Q: What surface does this nanobody cover on its target, 4a-hydroxytetrahydrobiopterin dehydratase from Cyanophyceae?

Target: MVLANKANSSPEDIGANLTPDEIKDSLGVLTGWDLVDGHHLHKAWTFQDFSSALDWVSHAGAICEKQGHHADFKLGWGYAEAITYTHQSEGLTRADIALATELDSIEGVDMS

Starting nanobody: EVQLVESGGGLVQAGGSLRLSCVASGIIFDSPGMAWYRQPPGNERDWVATIIYRKTNYADSVKGRFTVSRDNAKNTLYLQMNSLEPEDTATYYCWDVLYMIWGQGTLVTVSS

Predicted structure:
């Protein structure tokens, strides 16, 4: 990122990797998200059928587009998974927490 | 400079009720998610309740007794605490998922 060369960036720089304490606090808020290898967040959702899972992933994809930050998704009969991390930093940033929060907010999809 | 200021704590008898407030100031506050944590005397800070837009989650120890809500027009997060027990004695903090900031805390003491 062009702005990554700011020598006087504060500790609150939104592009910086999260500290262990920030991750711990965020996981307290994020229901069902797991930290994997200290590197990415992972969560799975279950649904009654493939159509419901696809509908959820479509909503999730629209959220990713709005935020300009994209998770990887897995989709199958009755399930979807999301994986998020910040590729440029090889870890978690505030963007990952914001995305996970928005994905948890999805309603109106038939989930089991 | 976003700041969170908790209020509404105090001394209450067991079985009583209190309503905590957390006012966000500094900018228009449009965070997708906020949470309440509490730190009992001599213990670590524990998660209590989360609100992400309209979805709420609670720690098992407070389910059915505490209700989290927010008023976006007033930039205020609330925690309604009913049927208080001595084990609810703690300093209560609000936390914001987007800015990853804490308030200063408000002390709740529940006497038997």
């Amino acid at each position: 990122m062009v702005l990554a060369n700011k020598a006087n960036s504060s500790p609150e720089d939104i592009g910086a990797n999260l500290t262990p304490d920030e991750i711990k606090d965020s996981l307290g808020v994020l229901t069902g998200w797991d930290l994997v290898d200290g590197h990415h967040l992972h969560k799975a959702w279950t649904f009654q059928d493939f159509s419901s899972a696809l509908d959820w992933v479509s909503h999730a994809g629209a959220i990713c587009e709005k935020q300009g930050h994209h998770a990887d998704f897995k989709l199958g009969w009755g399930y979807a998974e999301a994986i998020t991390y910040t590729h440029q930093s090889e870890g978690l940033t505030r963007a990952d927490i914001a995305l996970a929060t928005e994905l948890d907010s999805i309603e109106g999809v038939d989930m089991s | 400079e976003v700041q969170l200021v908790e209020s509404g704590g105090g001394l209450v008898q067991a079985g009583g009720s209190l309503r905590l407030s957390c006012v966000a100031s500094g900018i228009i506050f449009d965070s997708p998610g906020m949470a309440w944590y509490r730190q009992p005397p001599g213990n670590e800070r524990d998660w209590v309740a989360t609100i992400i837009y309209r979805k709420t989650n609670y720690a098992d120890s407070v389910k059915g007794r505490f209700t989290v809500s927010r008023d976006n027009a007033k930039n205020t997060l609330y925690l309604q605490m009913n049927s208080l027990e001595p084990e609810d004695t703690a300093t209560y903090y609000c936390w914001d998922v987007l800015y990853m900031i804490w308030g200063q805390g408000t002390l709740v003491t529940v006497s038997s």

A: A mostly helical patch, around target residues E22 to V29 and R94 to S105, mixing nonpolar groups with exposed charges. The nanobody meets it with both CDR loops and framework, and is numbered sequentially along its chain. All structures and binding outcomes here are computed, not measured.

Q: Taking the best design so far as the parent each time, what does Y53S do in the binder's CDR2?

A: Predicted binding is unchanged, so the parent stays. Tyrosine hydrogen-bonds to target E102 and lies against S105, whereas serine reaches only S105. New contacts nearby, including a salt bridge from binder R54 to target E107, may compensate.

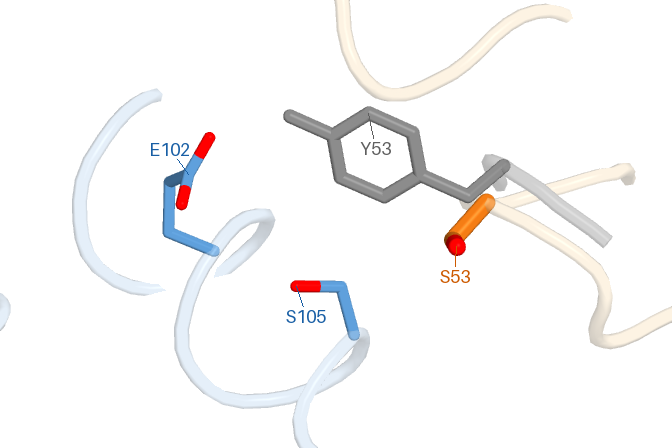
Y53S beside target E102 and S105, with the old side chain gray, the new one orange and target residues blue. Dashes in these pictures mark polar contacts in a single prediction; the discussion ignores those that don't recur across predictions.

Q: And Y53R+V97T?

A: Predicted affinity holds level, and neither mutation is kept. Arginine turns the hydrogen bond with target E102 into a salt bridge, while CDR3 position 97 trades target T101 for V29. The two effects could be small or could cancel.

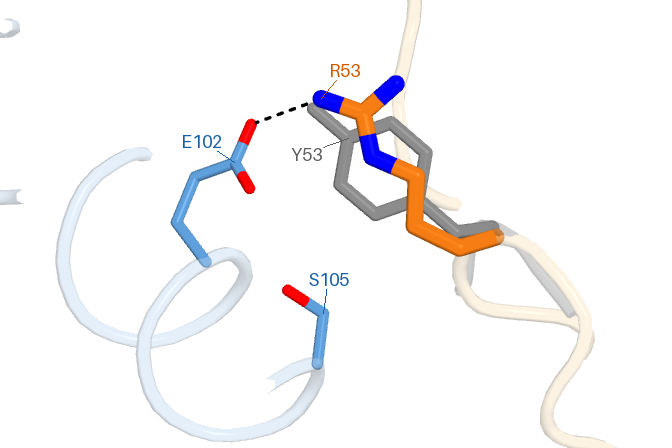
Y53R with target E102 and S105.

Q: What about N57L, in CDR2?

A: Predicted affinity falls, and the mutant is dropped. Asparagine hydrogen-bonds to target T31, which leucine's side chain cannot do. It only grazes T31, and the binder shifts position.

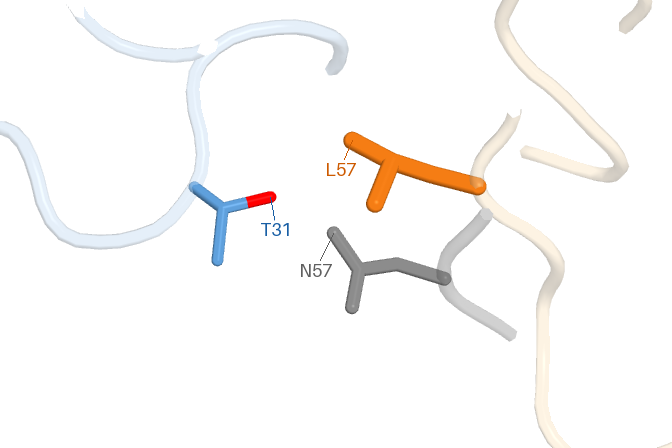
N57L next to target T31.

Q: How does A35I+I52L fare?

A: It gives a large predicted loss and is discarded, with no reliable pose to inspect. In the parent, binder A35 just brushes target V29, and I52 rests on target T101 and S105. Crowding at 35 or altered branching at 52 could be responsible.

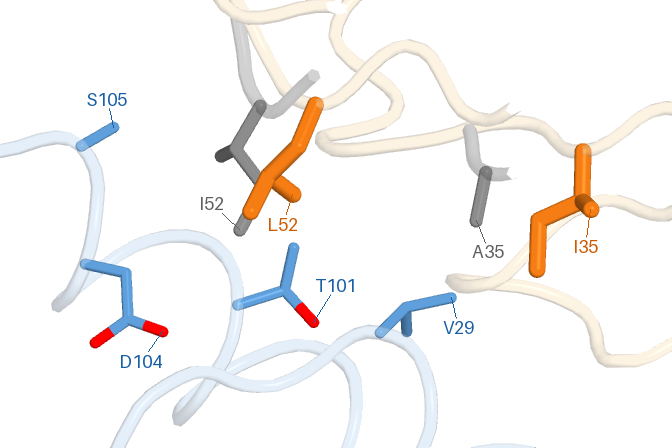
A35I+I52L near target V29, T101, D104 and S105.

Q: W95V, in CDR3?

A: Predicted binding is greatly reduced, so tryptophan stays. Its broad ring covers target D25, S26 and V29. The mutant cannot be placed with confidence, probably because valine is too small to fill that space.

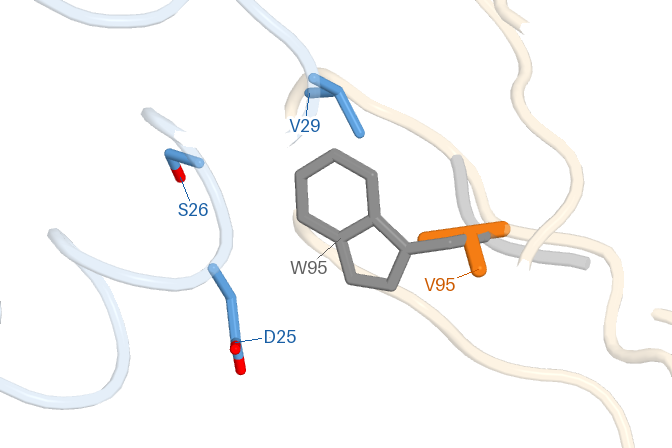
W95V with target D25, S26 and V29.

Q: What does Y53R do alone?

A: Predicted affinity rises, and this becomes the parent. Arginine keeps tyrosine's contact with target S105 and pairs its positive charge with target E102. Binder K55 also gains a hydrogen bond to the backbone of target I106. This suggests V97T offset the benefit earlier.

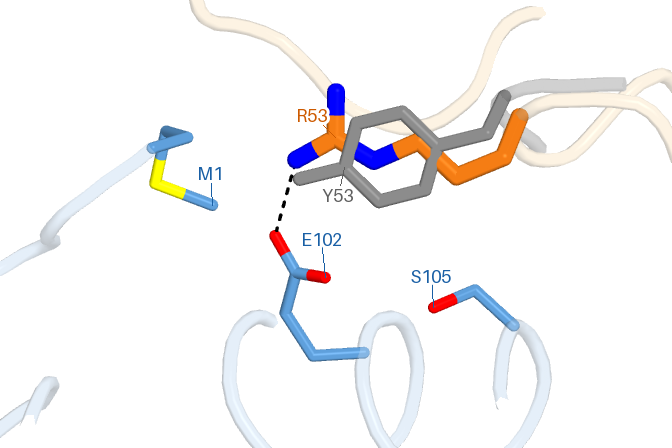
Y53R among target M1, E102 and S105.

Q: And T50V+I52P, both in CDR2?

A: Predicted affinity drops sharply, and the pair is rejected. Binder T50 sits against target V29, and I52 against target T101 and S105, but the mutant has no dependable pose. Proline may distort the backbone, though losing threonine's hydroxyl could also matter.

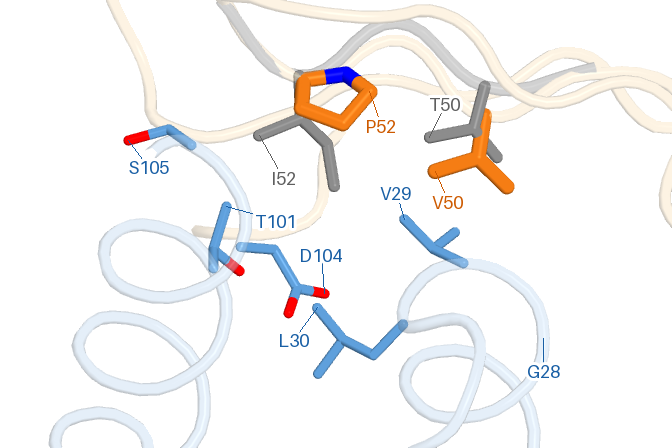
T50V+I52P laid onto the parent's pose, with target G28, V29, L30, T101, D104 and S105.

Q: What happens with V97P+M100W, in CDR3?

A: There is a large predicted gain, making this the new parent. Proline settles against target V29 and T101, which valine scarcely reaches in the previous parent. Tryptophan meets the same target residues as methionine, L18, E22, R94 and I97, presumably filling the site better. The binder also shifts, and its framework R45 forms a salt bridge with target D25. This mutant alone cannot divide the credit.

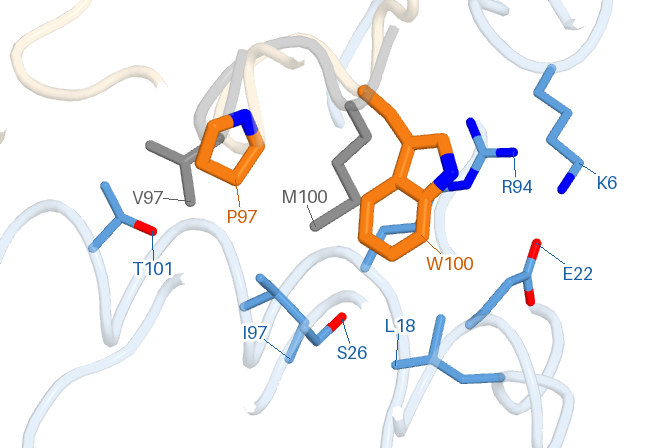
V97P+M100W, with the old binder laid onto the new pose, near target K6, L18, E22, S26, R94, I97 and T101.

Q: P97K?

A: Predicted affinity is far lower, so proline remains. Its compact ring lies against target V29 and T101, while the lysine mutant yields no trustworthy pose. A long, charged side chain probably fits poorly there, and the loop may lose useful rigidity.

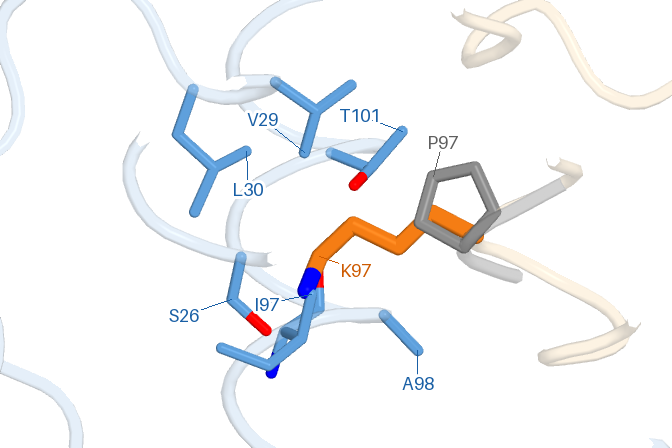
P97K laid onto the parent's pose, with target S26, V29, L30, I97, A98 and T101.

Q: What about Y99F, also in CDR3?

A: Predicted binding is essentially the same, and tyrosine is retained. Neither ring holds a steady target contact, so the hydroxyl appears dispensable. Binder N57 loses its hydrogen bond to target T31 without evident cost.

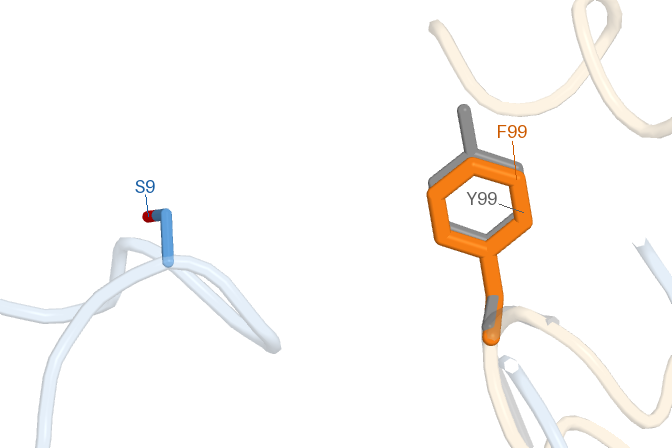
Y99F near target S9.

Q: And G33V, in CDR1?

A: Predicted binding is improved, and the mutant becomes the parent. Glycine hardly reaches target T101, whereas valine packs against it, plausibly filling a gap. Binder R53 also gains a salt bridge with target E107 and a hydrogen bond to the S105 backbone. Binder N57 loses its contact with target T31, and W47 its hydrogen bond to target G28.

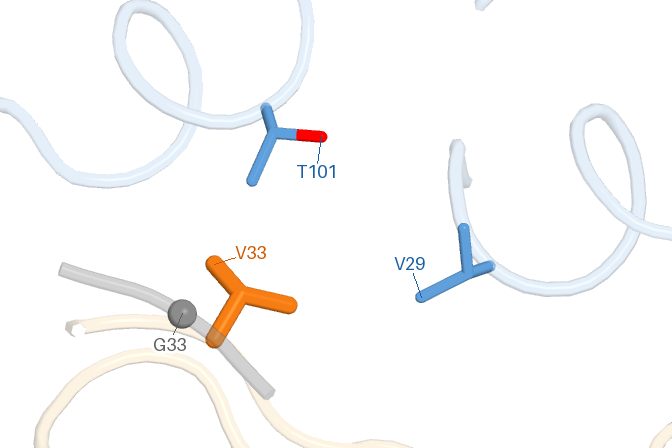
G33V with target V29 and T101.

Q: How does L98I compare, in CDR3?

A: Predicted affinity barely moves, so leucine stays. Both side chains rest on target A98, and isoleucine also touches target E102. Either nonpolar shape seems acceptable.

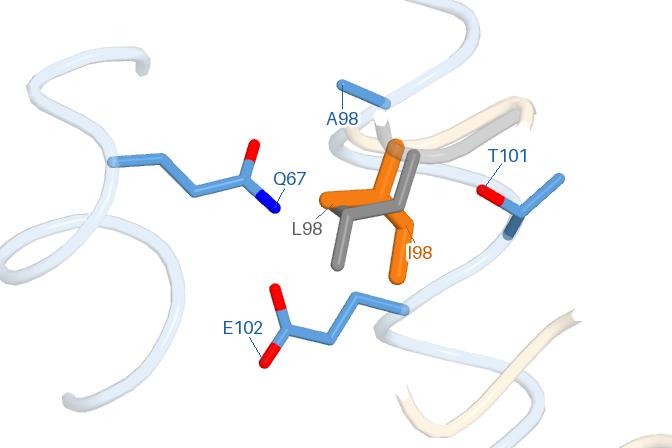
L98I among target Q67, A98, T101 and E102.

Q: Y99P?

A: That is a predicted loss, and it is not kept. In the current parent, binder Y99 lies against target L3, while proline merely brushes target V2. Losing the aromatic contact or constraining the loop could explain it.

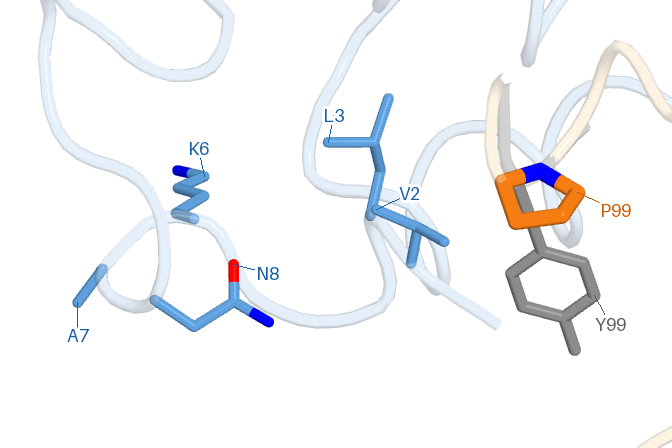
Y99P near target V2, L3, K6, A7 and N8.

Q: What does the reversion W100M do?

A: Predicted affinity falls steeply, so tryptophan is kept. Methionine still meets target L18, E22 and R94 but misses target I97. The binder shifts, and its R45 and D46 lose bonds to target K24. This isolates tryptophan as important in this parent, probably because its bulk steadies the pose.

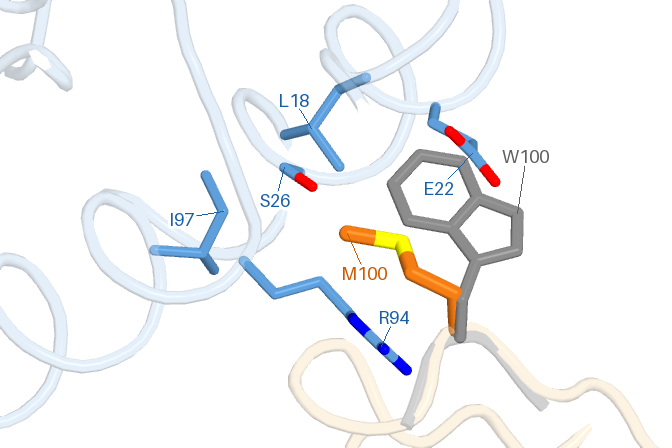
W100M, with the old binder laid onto the new pose, beside target L18, E22, S26, R94 and I97.

Q: And L98N?

A: Predicted binding is reduced, leaving the parent in place. Asparagine hydrogen-bonds to target T101 but gives up leucine's contact with target A98, and binder P97 comes off target V29. Given that isoleucine is tolerated, nonpolar packing seems worth more here than the new bond.

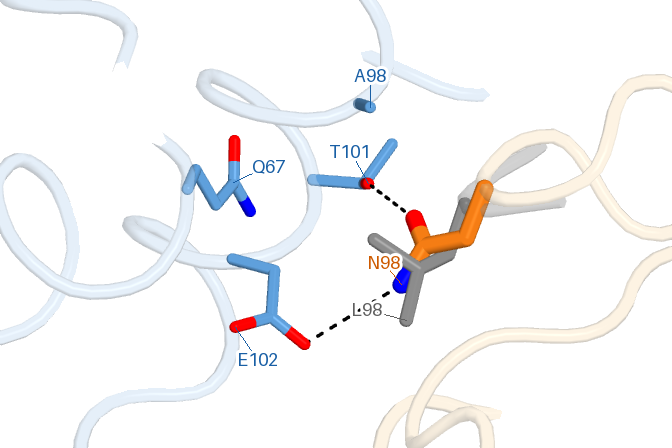
L98N with target Q67, A98, T101 and E102.

Q: What about T50L+Y99S?

A: Predicted affinity is lower, and the pair is set aside. Leucine meets target V29 as threonine does, but serine loses tyrosine's contact with target L3. Binder W95 also slips off target D25. Either mutation could be responsible.

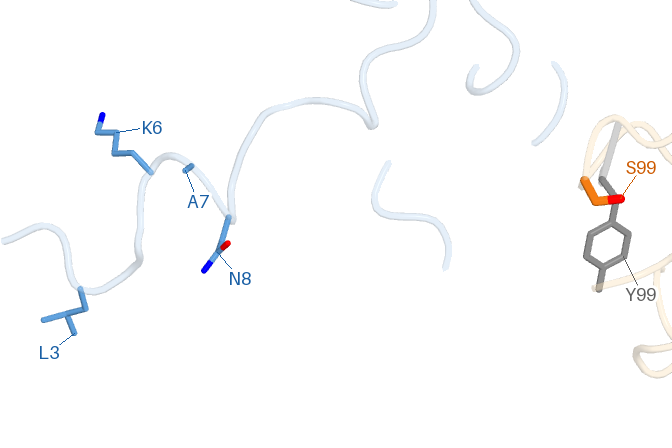
Y99S near target L3, K6, A7 and N8.

Q: Which design is best overall?

A: The one carrying G33V+Y53R+V97P+M100W, with a confidently modelled interface and predicted affinity far above the start.

Final nanobody: EVQLVESGGGLVQAGGSLRLSCVASGIIFDSPVMAWYRQPPGNERDWVATIIRRKTNYADSVKGRFTVSRDNAKNTLYLQMNSLEPEDTATYYCWDPLYWIWGQGTLVTVSS

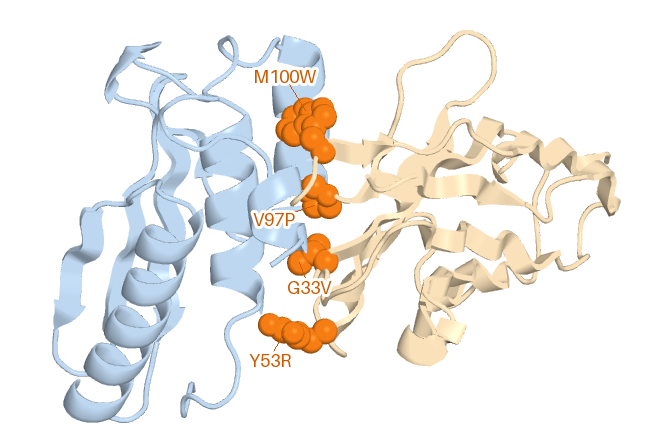
The final complex, with the target pale blue, the binder pale orange and side chains that differ from the start as orange spheres.

Q: What does this target want from a binder?

A: The predictions favor two large aromatic anchors: binder W95 over target D25, S26 and V29, and binder W100 against target L18, E22, R94 and I97. They also favor compact nonpolar side chains, with binder V33 on target T101, P97 on target V29, and leucine or isoleucine at 98 on target A98. An aromatic ring seems to suit binder position 99.

Charges pair up around that core. Arginine at binder 53 suits the acidic edge, reaching target E102 at first and E107 in the final design. Framework E44 and D46 face target K24, and framework R45 faces target D25, though no mutant tests these three.

The predictions argue against shrinking either tryptophan, or placing leucine at binder 57, lysine at 97, asparagine at 98 or proline at 99. Binder A35, T50 and I52 are safest left alone, although the evidence there comes only from paired mutations.